User: The target is a LysR family transcriptional regulator from Enterobacteriaceae.

Target sequence: MSAQDRQTLSLPSLRNLQAFIAVANALSIHQAAEQLNVTPSAVSHQIASLESWMGKKLFIRSGKGVQLTPTGEKYLREVSAAMSAIGRATDQIVKEKDNAVLRVHSSPTFGSSCL

Starting binder: SERRRRIDAAERRLLAEADRLFADAPEIRARQRRRVRIALRSARRLEARGLPNFYGAARFPTDVPGASPRERAGLRRFARVVRRVHRELDRQQQ

Structure prediction before any mutation:
């Protein structure tokens, strides 16, 4: 996406959102990097980029690793729900081709093409 | 808690599946078991705080360098089982 497209959509990059979710789940840059199959420095950069774009800190570095700020917890709740909804919508579309035959059972010529 | 019980059951199922699919590949088995434990430990941590977990964020790579064709087939099968279990957990959080 171009910089102008990002501005008009008012959305962070998907890569940075995925990094946010992975770090929020693991509360560890290293474990998030392992889960995403990228380097820890790449994950750190993606988080810093997201926080810079938002103008808010989502994480605090501590002696126990990484912790969510109150803003980060609120954002995790909203983003997790949104990502799950996208996943469900994608699944529904992918399965729609497979299911069309069953819905038109009485039409053999059409029904044989959708499995 | 019911959510915690579902997480525990999912972990047991996925660890058993890894043990079954990778009985002859101990390094791959250990790696997959570790990925499962990390993902579900995170889910427990968030459950304790009343926060949702997006299980679909966990990655289970199927293109592992040096893996034999049989091992890669097992990795693909394992990834499909993980995806199915994680999607159910995501749905149940509603």
């Amino acid at each position: 996406m171009s910089a102008q497209d990002r501005q008009t959509l008012s959305l962070p990059s998907l890569r940075n959102l995925q990094a946010f979710i992975a770090v929020a789940n693991a509360l560890s840059i290293h474990q998030a990097a392992e889960q995403l199959n990228v380097t820890p420095s790449a994950v750190s950069h993606q988080i810093a980029s997201l926080e810079s774009w938002m103008g808010k800190k989502l994480f605090i570095r501590s002696g126990k690793g990484v912790q969510l700020t109150p803003t980060g917890e609120k954002y995790l709740r909203e983003v997790s729900a949104a990502m799950s909804a996208i996943g469900r919508a994608t699944d529904q579309i992918v399965k729609e081709k497979d299911n069309a035959v069953l819905r038109v059972h009485s039409s053999p010529t059409f029904g044989s093409s959708c499995l | 808690s019911e959510r915690r019980r579902r997480i525990d059951a999912a972990e047991r199922r996925l660890l058993a599946e890894a043990d079954r699919l990778f009985a002859d590949a101990p390094e791959i088995r250990a790696r997959q078991r570790r990925r499962v434990r990390i993902a579900l430990r995170s889910a427990r941590r968030l459950e304790a705080r009343g926060l949702p977990n997006f299980y679909g964020a966990a990655r289970f790579p199927t293109d592992v360098p040096g893996a034999s064709p049989r091992e890669r087939a097992g990795l693909r099968r394992f990834a499909r089982v993980v995806r199915r279990v994680h999607r159910e957990l995501d749905r149940q959080q509603q």

Advisor: All structures and binding effects here are computed, and none of these binders has been made or tested.

User: What do the binder swaps I38K and L51H do?

Advisor: This mutant ranks worse, so the start remains the reference. Neither design settles into a reliable pose, leaving no contacts to explain the difference.

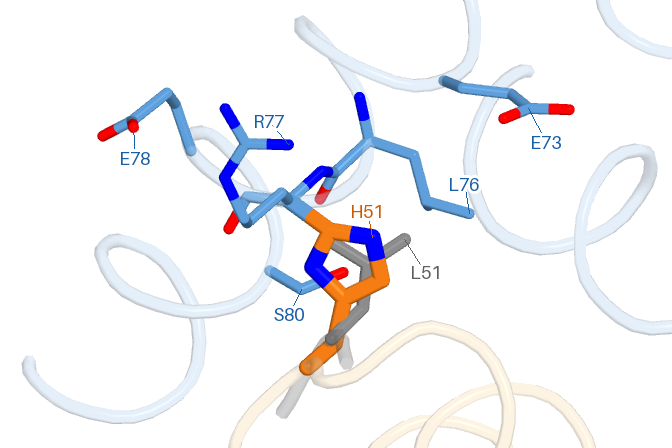
L51H near target L76 and R77, with the old binder laid onto the new pose, the old side chain gray, the new one orange and target residues blue. Each close-up shows one of several predicted models, with close polar atoms joined by dashes; the discussion ignores those that don't recur across predictions.

User: What about A23G, R35Q and A57I?

Advisor: The mutant is a better predicted binder and becomes the reference. A defined pose now appears. Binder I57, in a loop, rests against target Q18, I21, A22 and L36, a largely nonpolar patch that plausibly suits isoleucine better than small alanine. Binder Q35, in helix 2, hydrogen-bonds to target Q35 and the E34 backbone, while binder G23 makes no lasting contact. No swap can take sole credit.

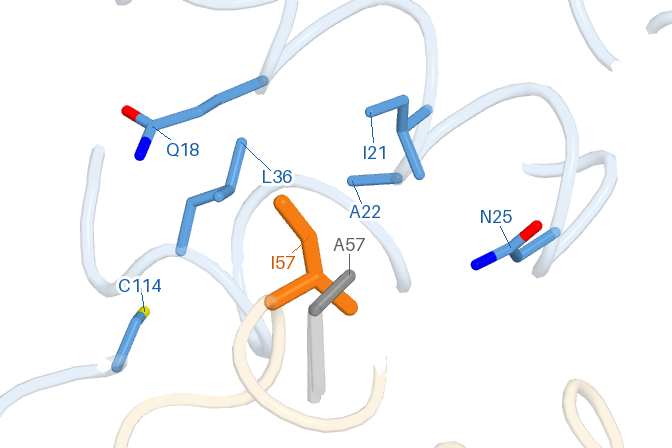
A57I with target Q18, I21, A22 and L36.

User: And F54I, A58E and R91P?

Advisor: They come out far behind in the prediction, with no dependable pose. Binder F54 lies against target M83 in the reference, and A58 grazes target Q35. R91P removes a positive charge near target K95, which might help, but proline may disrupt helix 3.

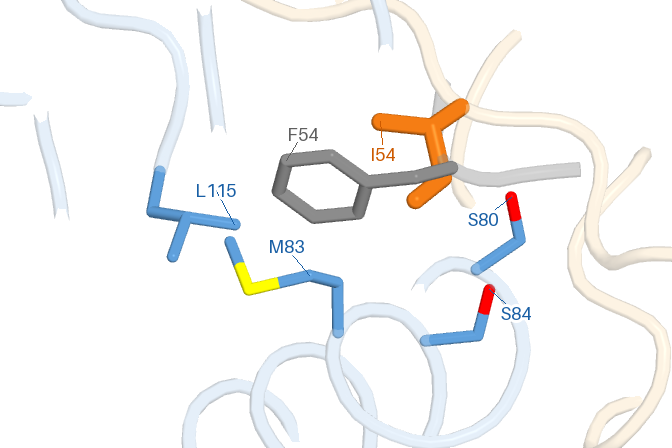
F54I laid onto the earlier pose, near target M83.

User: How do L51Q, F54Q, G56K and I57L fare?

Advisor: A much weaker binder is expected, and the pose becomes uncertain. Three swaps alter nonpolar loop contacts: binder L51 on target L76 and R77, F54 on target M83, and I57 on the patch around target I21. Binder G56 has no steady partner, though lysine could restrict the loop's shape.

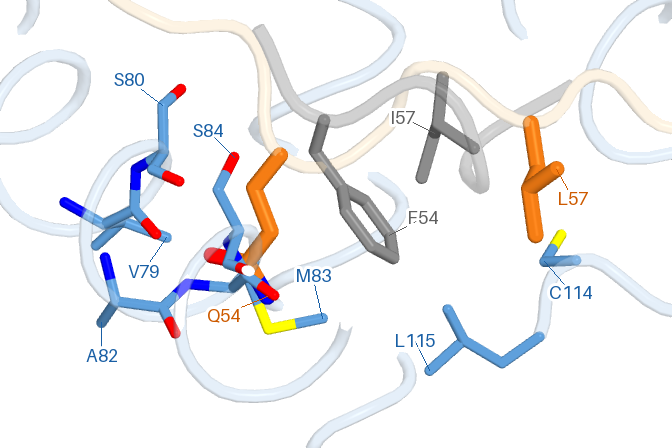
I57L and F54Q laid onto the earlier pose, near target S80 and M83.

User: What happens with S42A, L51A and R59L?

Advisor: The mutant ranks far worse and has no clear placement. Alanine lacks the hydroxyl with which binder S42 can bond to the target N25 backbone, and offers target L76 less surface than L51 does. Binder R59 normally leans on target L36 and pairs backbones with target Q35. Any of these swaps could matter.

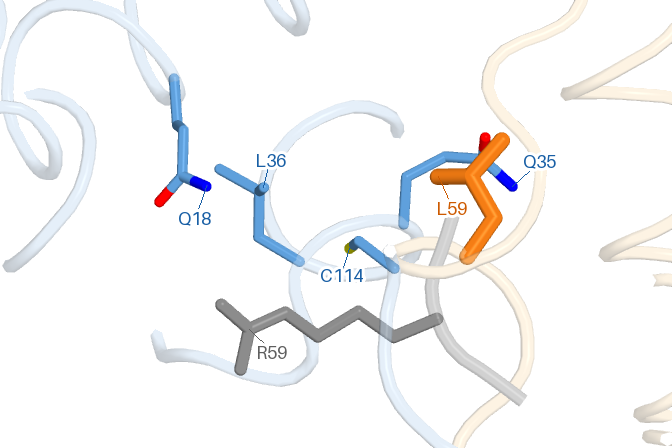
R59L laid onto the earlier pose, near target Q35 and L36.

User: Next, R41E, L46Q and I57A?

Advisor: This is a far poorer predicted binder, without a reliable pose. Binder R41 and L46 only brush the target in the reference, whereas I57 is well seated, so shrinking it is the likeliest cause.

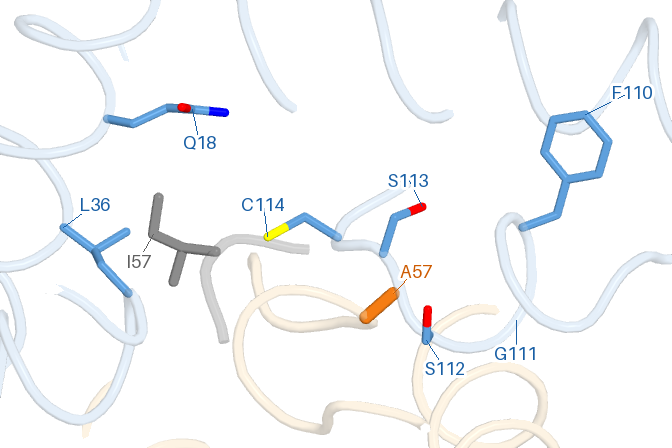
I57A laid onto the earlier pose, near target Q18 and L36.

User: What of P52H with R87L?

Advisor: The pair ranks much worse, and the pose is again unresolved. Binder P52 sits against target S80 and A81 in the reference and probably stiffens its loop. Binder R87, in helix 3, forms a salt bridge with target D91 that leucine cannot make.

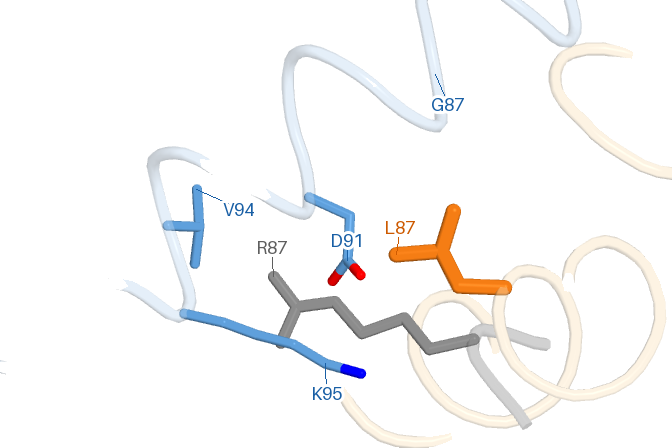
R87L with target D91 and K95.

User: And Q32N, Q35R, F54N and R84P?

Advisor: This mutant is expected to be a much stronger binder and is the new reference. Restoring arginine at binder position 35 gives up the hydrogen bonds to target Q35, but keeps the one to the target E34 backbone and adds a salt bridge with E34 and a hydrogen bond to target N37. Binder N54 touches target I21 instead of M83, and binder I38 and P61 gain packing on target E34 and N37, respectively. Binder positions 32 and 84 still lack steady contacts. The charge pairing is a plausible contributor, though it is not isolated.

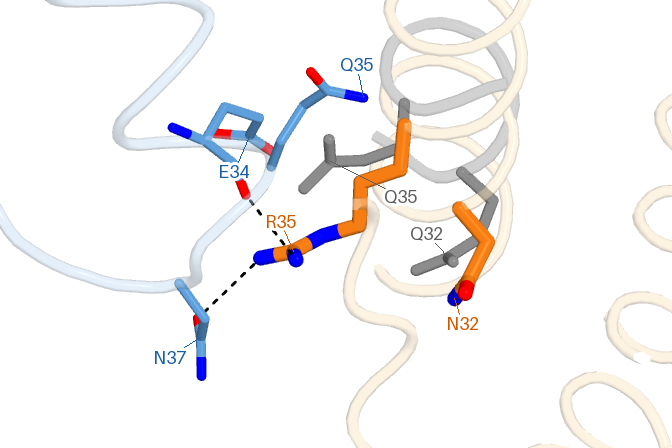
Q35R and Q32N with target E34, Q35 and N37.

User: How about S42P, N53S, A58P and R83L?

Advisor: The prediction puts them far behind, with no settled pose. Binder S42 and N53 both hydrogen-bond to target N25 in the reference. Proline cannot donate such a bond and may kink helix 2, while serine may be too short. Binder A58 and R83 have only glancing contacts to lose.

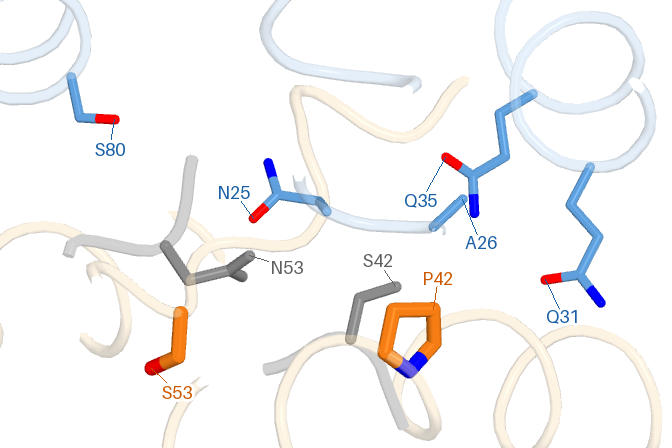
S42P and N53S with target N25 and A26.

User: What do R31V, I38A, P52A and Q94N do?

Advisor: They give a much poorer predicted binder whose placement is unclear. In the reference, binder I38 covers target Q31, E34 and Q35, and P52 meets target R77 and S80. Alanines would offer less surface at both. Binder R31 and Q94 hardly reach the target.

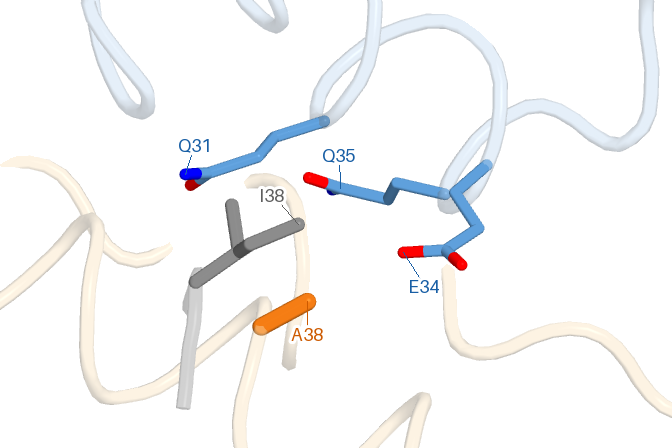
I38A with target Q31, E34 and Q35.

User: And A39S, A58S, R59H and R83N?

Advisor: This mutant ranks far worse. Binder R59 hydrogen-bonds to target Q18, pairs backbones with target Q35 and lies along L36, but H59 holds none of these. The pose shifts, and binder R35 and N53 lose their hydrogen bonds too. The other swaps alter only marginal contacts, which points tentatively to R59H.

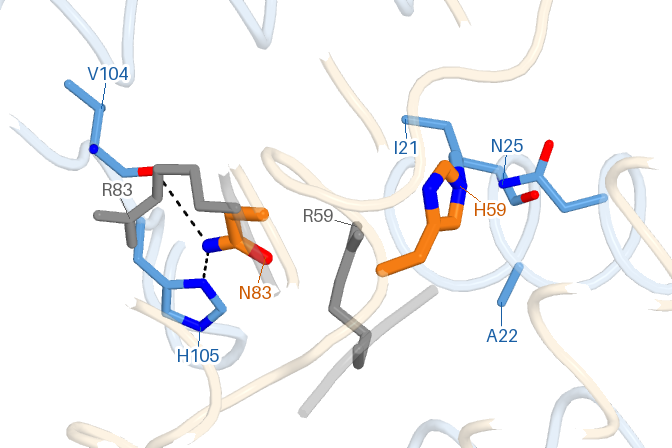
R59H and R83N, with the old binder laid onto the new pose, near target I21, A22 and N25.

User: What about R13F, N53P, I57A and D90R?

Advisor: A far weaker binder is expected. Binder A57 only skims target L36, giving up isoleucine's packing, and P53 loses the hydrogen bond to target N25. Binder position 90 trades a salt bridge with target R88 for one with D91, and F13 grazes target T109. The new contacts in this shifted pose apparently do not compensate.

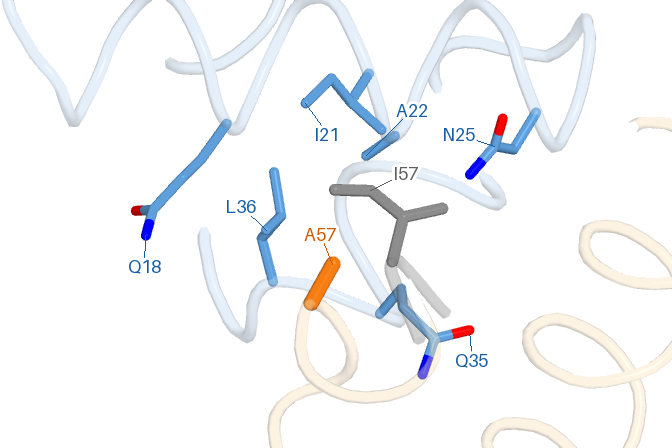
I57A with target Q18, I21, A22 and L36.

User: How do I38S, N54M and Q94Y compare?

Advisor: They fall far behind in the prediction, despite added contacts. Binder M54 reaches target M83 as well as I21, and Y94 bonds to the backbone of target S80 and A81. However, binder S38 replaces broad packing with a hydrogen bond to target Q35, and binder R34 stops packing against target E34. Those losses may dominate, but the contacts do not settle it.

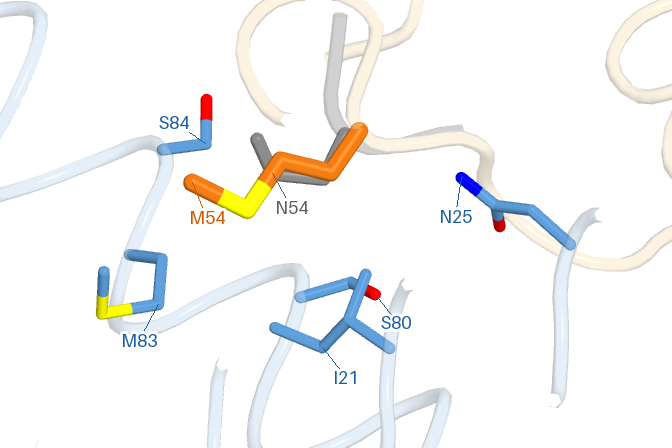
N54M with target I21 and M83.

User: And R45L with Q94Y?

Advisor: The mutant ranks much worse. Binder R45, in helix 2, bonds to the backbone of target N25 and A26 and rests on L27, whereas leucine, shorter and nonpolar, makes no lasting contact. Binder Y94 lies against target S80, A81 and S84, but the pose moves and binder R35 loses its bond to target N37. Either swap could be responsible.

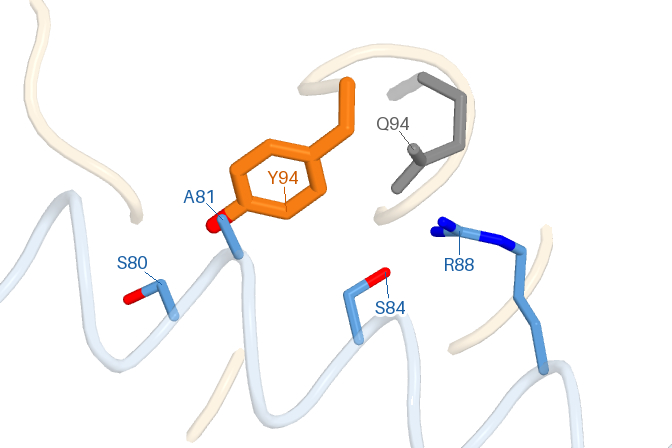
Q94Y with target S80, A81, S84 and R88.

User: What happens with L46A and I57S?

Advisor: The result is a far poorer predicted binder. Binder A46 no longer reaches target N25, and S57 keeps target A22 but loses Q18 and I21. Binder N53 also drops its bond to target N25. Both side chains seem too small for their sites.

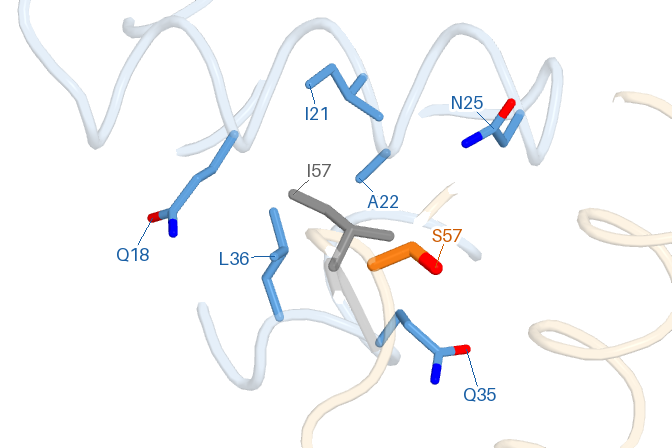
I57S with target Q18, I21 and A22.

User: What about L46Q and R80E?

Advisor: This mutant comes out ahead in the prediction and becomes the reference. Binder Q46 keeps leucine's packing on target N25, and its amide adds hydrogen bonds to target N25 and S80. Binder R49 gains a bond to the target A24 backbone but loses its salt bridge with target E73, and binder S42 loses its backbone bond to target N25. Binder position 80 makes no steady contact either way, so L46Q is the likelier contributor. Its earlier poor showing came alongside R41E and I57A, on a different reference.

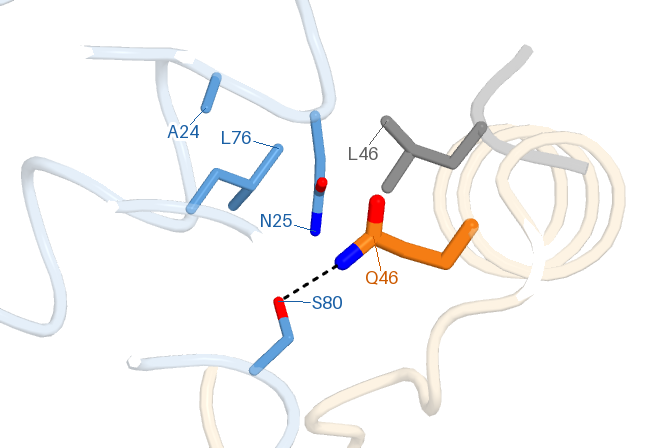
L46Q with target A24, N25, L76 and S80.

User: Which design is best overall, and what does this target want?

Advisor: The last mutant ranks far better than the start and has a confidently predicted interface. It carries A23G, Q32N, L46Q, F54N, A57I, R80E and R84P, with position 35 back to arginine.

Final binder: SERRRRIDAAERRLLAEADRLFGDAPEIRARNRRRVRIALRSARRQEARGLPNNYGIARFPTDVPGASPRERAGLRRFAEVVRPVHRELDRQQQ

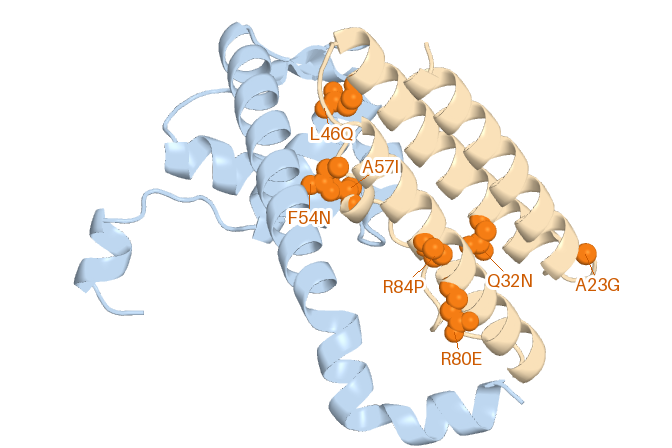
The final complex, with the target pale blue, the binder pale orange and side chains that differ from the start as orange spheres.

The predictions favor an interface built on binder helix 2 and the following loop. The helix supplies arginines at 34 and 35 for target E34, isoleucine at 38 for packing, and long hydrogen-bonding side chains, R45, Q46 and R49, around target A24 and N25. The loop supplies nonpolar L51 and P52 against the target helix bearing L76 and S80, I57 for the patch around target I21, and R59 along target Q35 and L36. In helix 3, binder R87 pairs with target D91.

The predictions disfavor mutants that shrink binder I38 or I57, replace R45 or R59, or remove hydrogen-bond donors near target N25, and extra contacts elsewhere do not rescue them. Every mutant combines swaps, so these preferences remain inferences.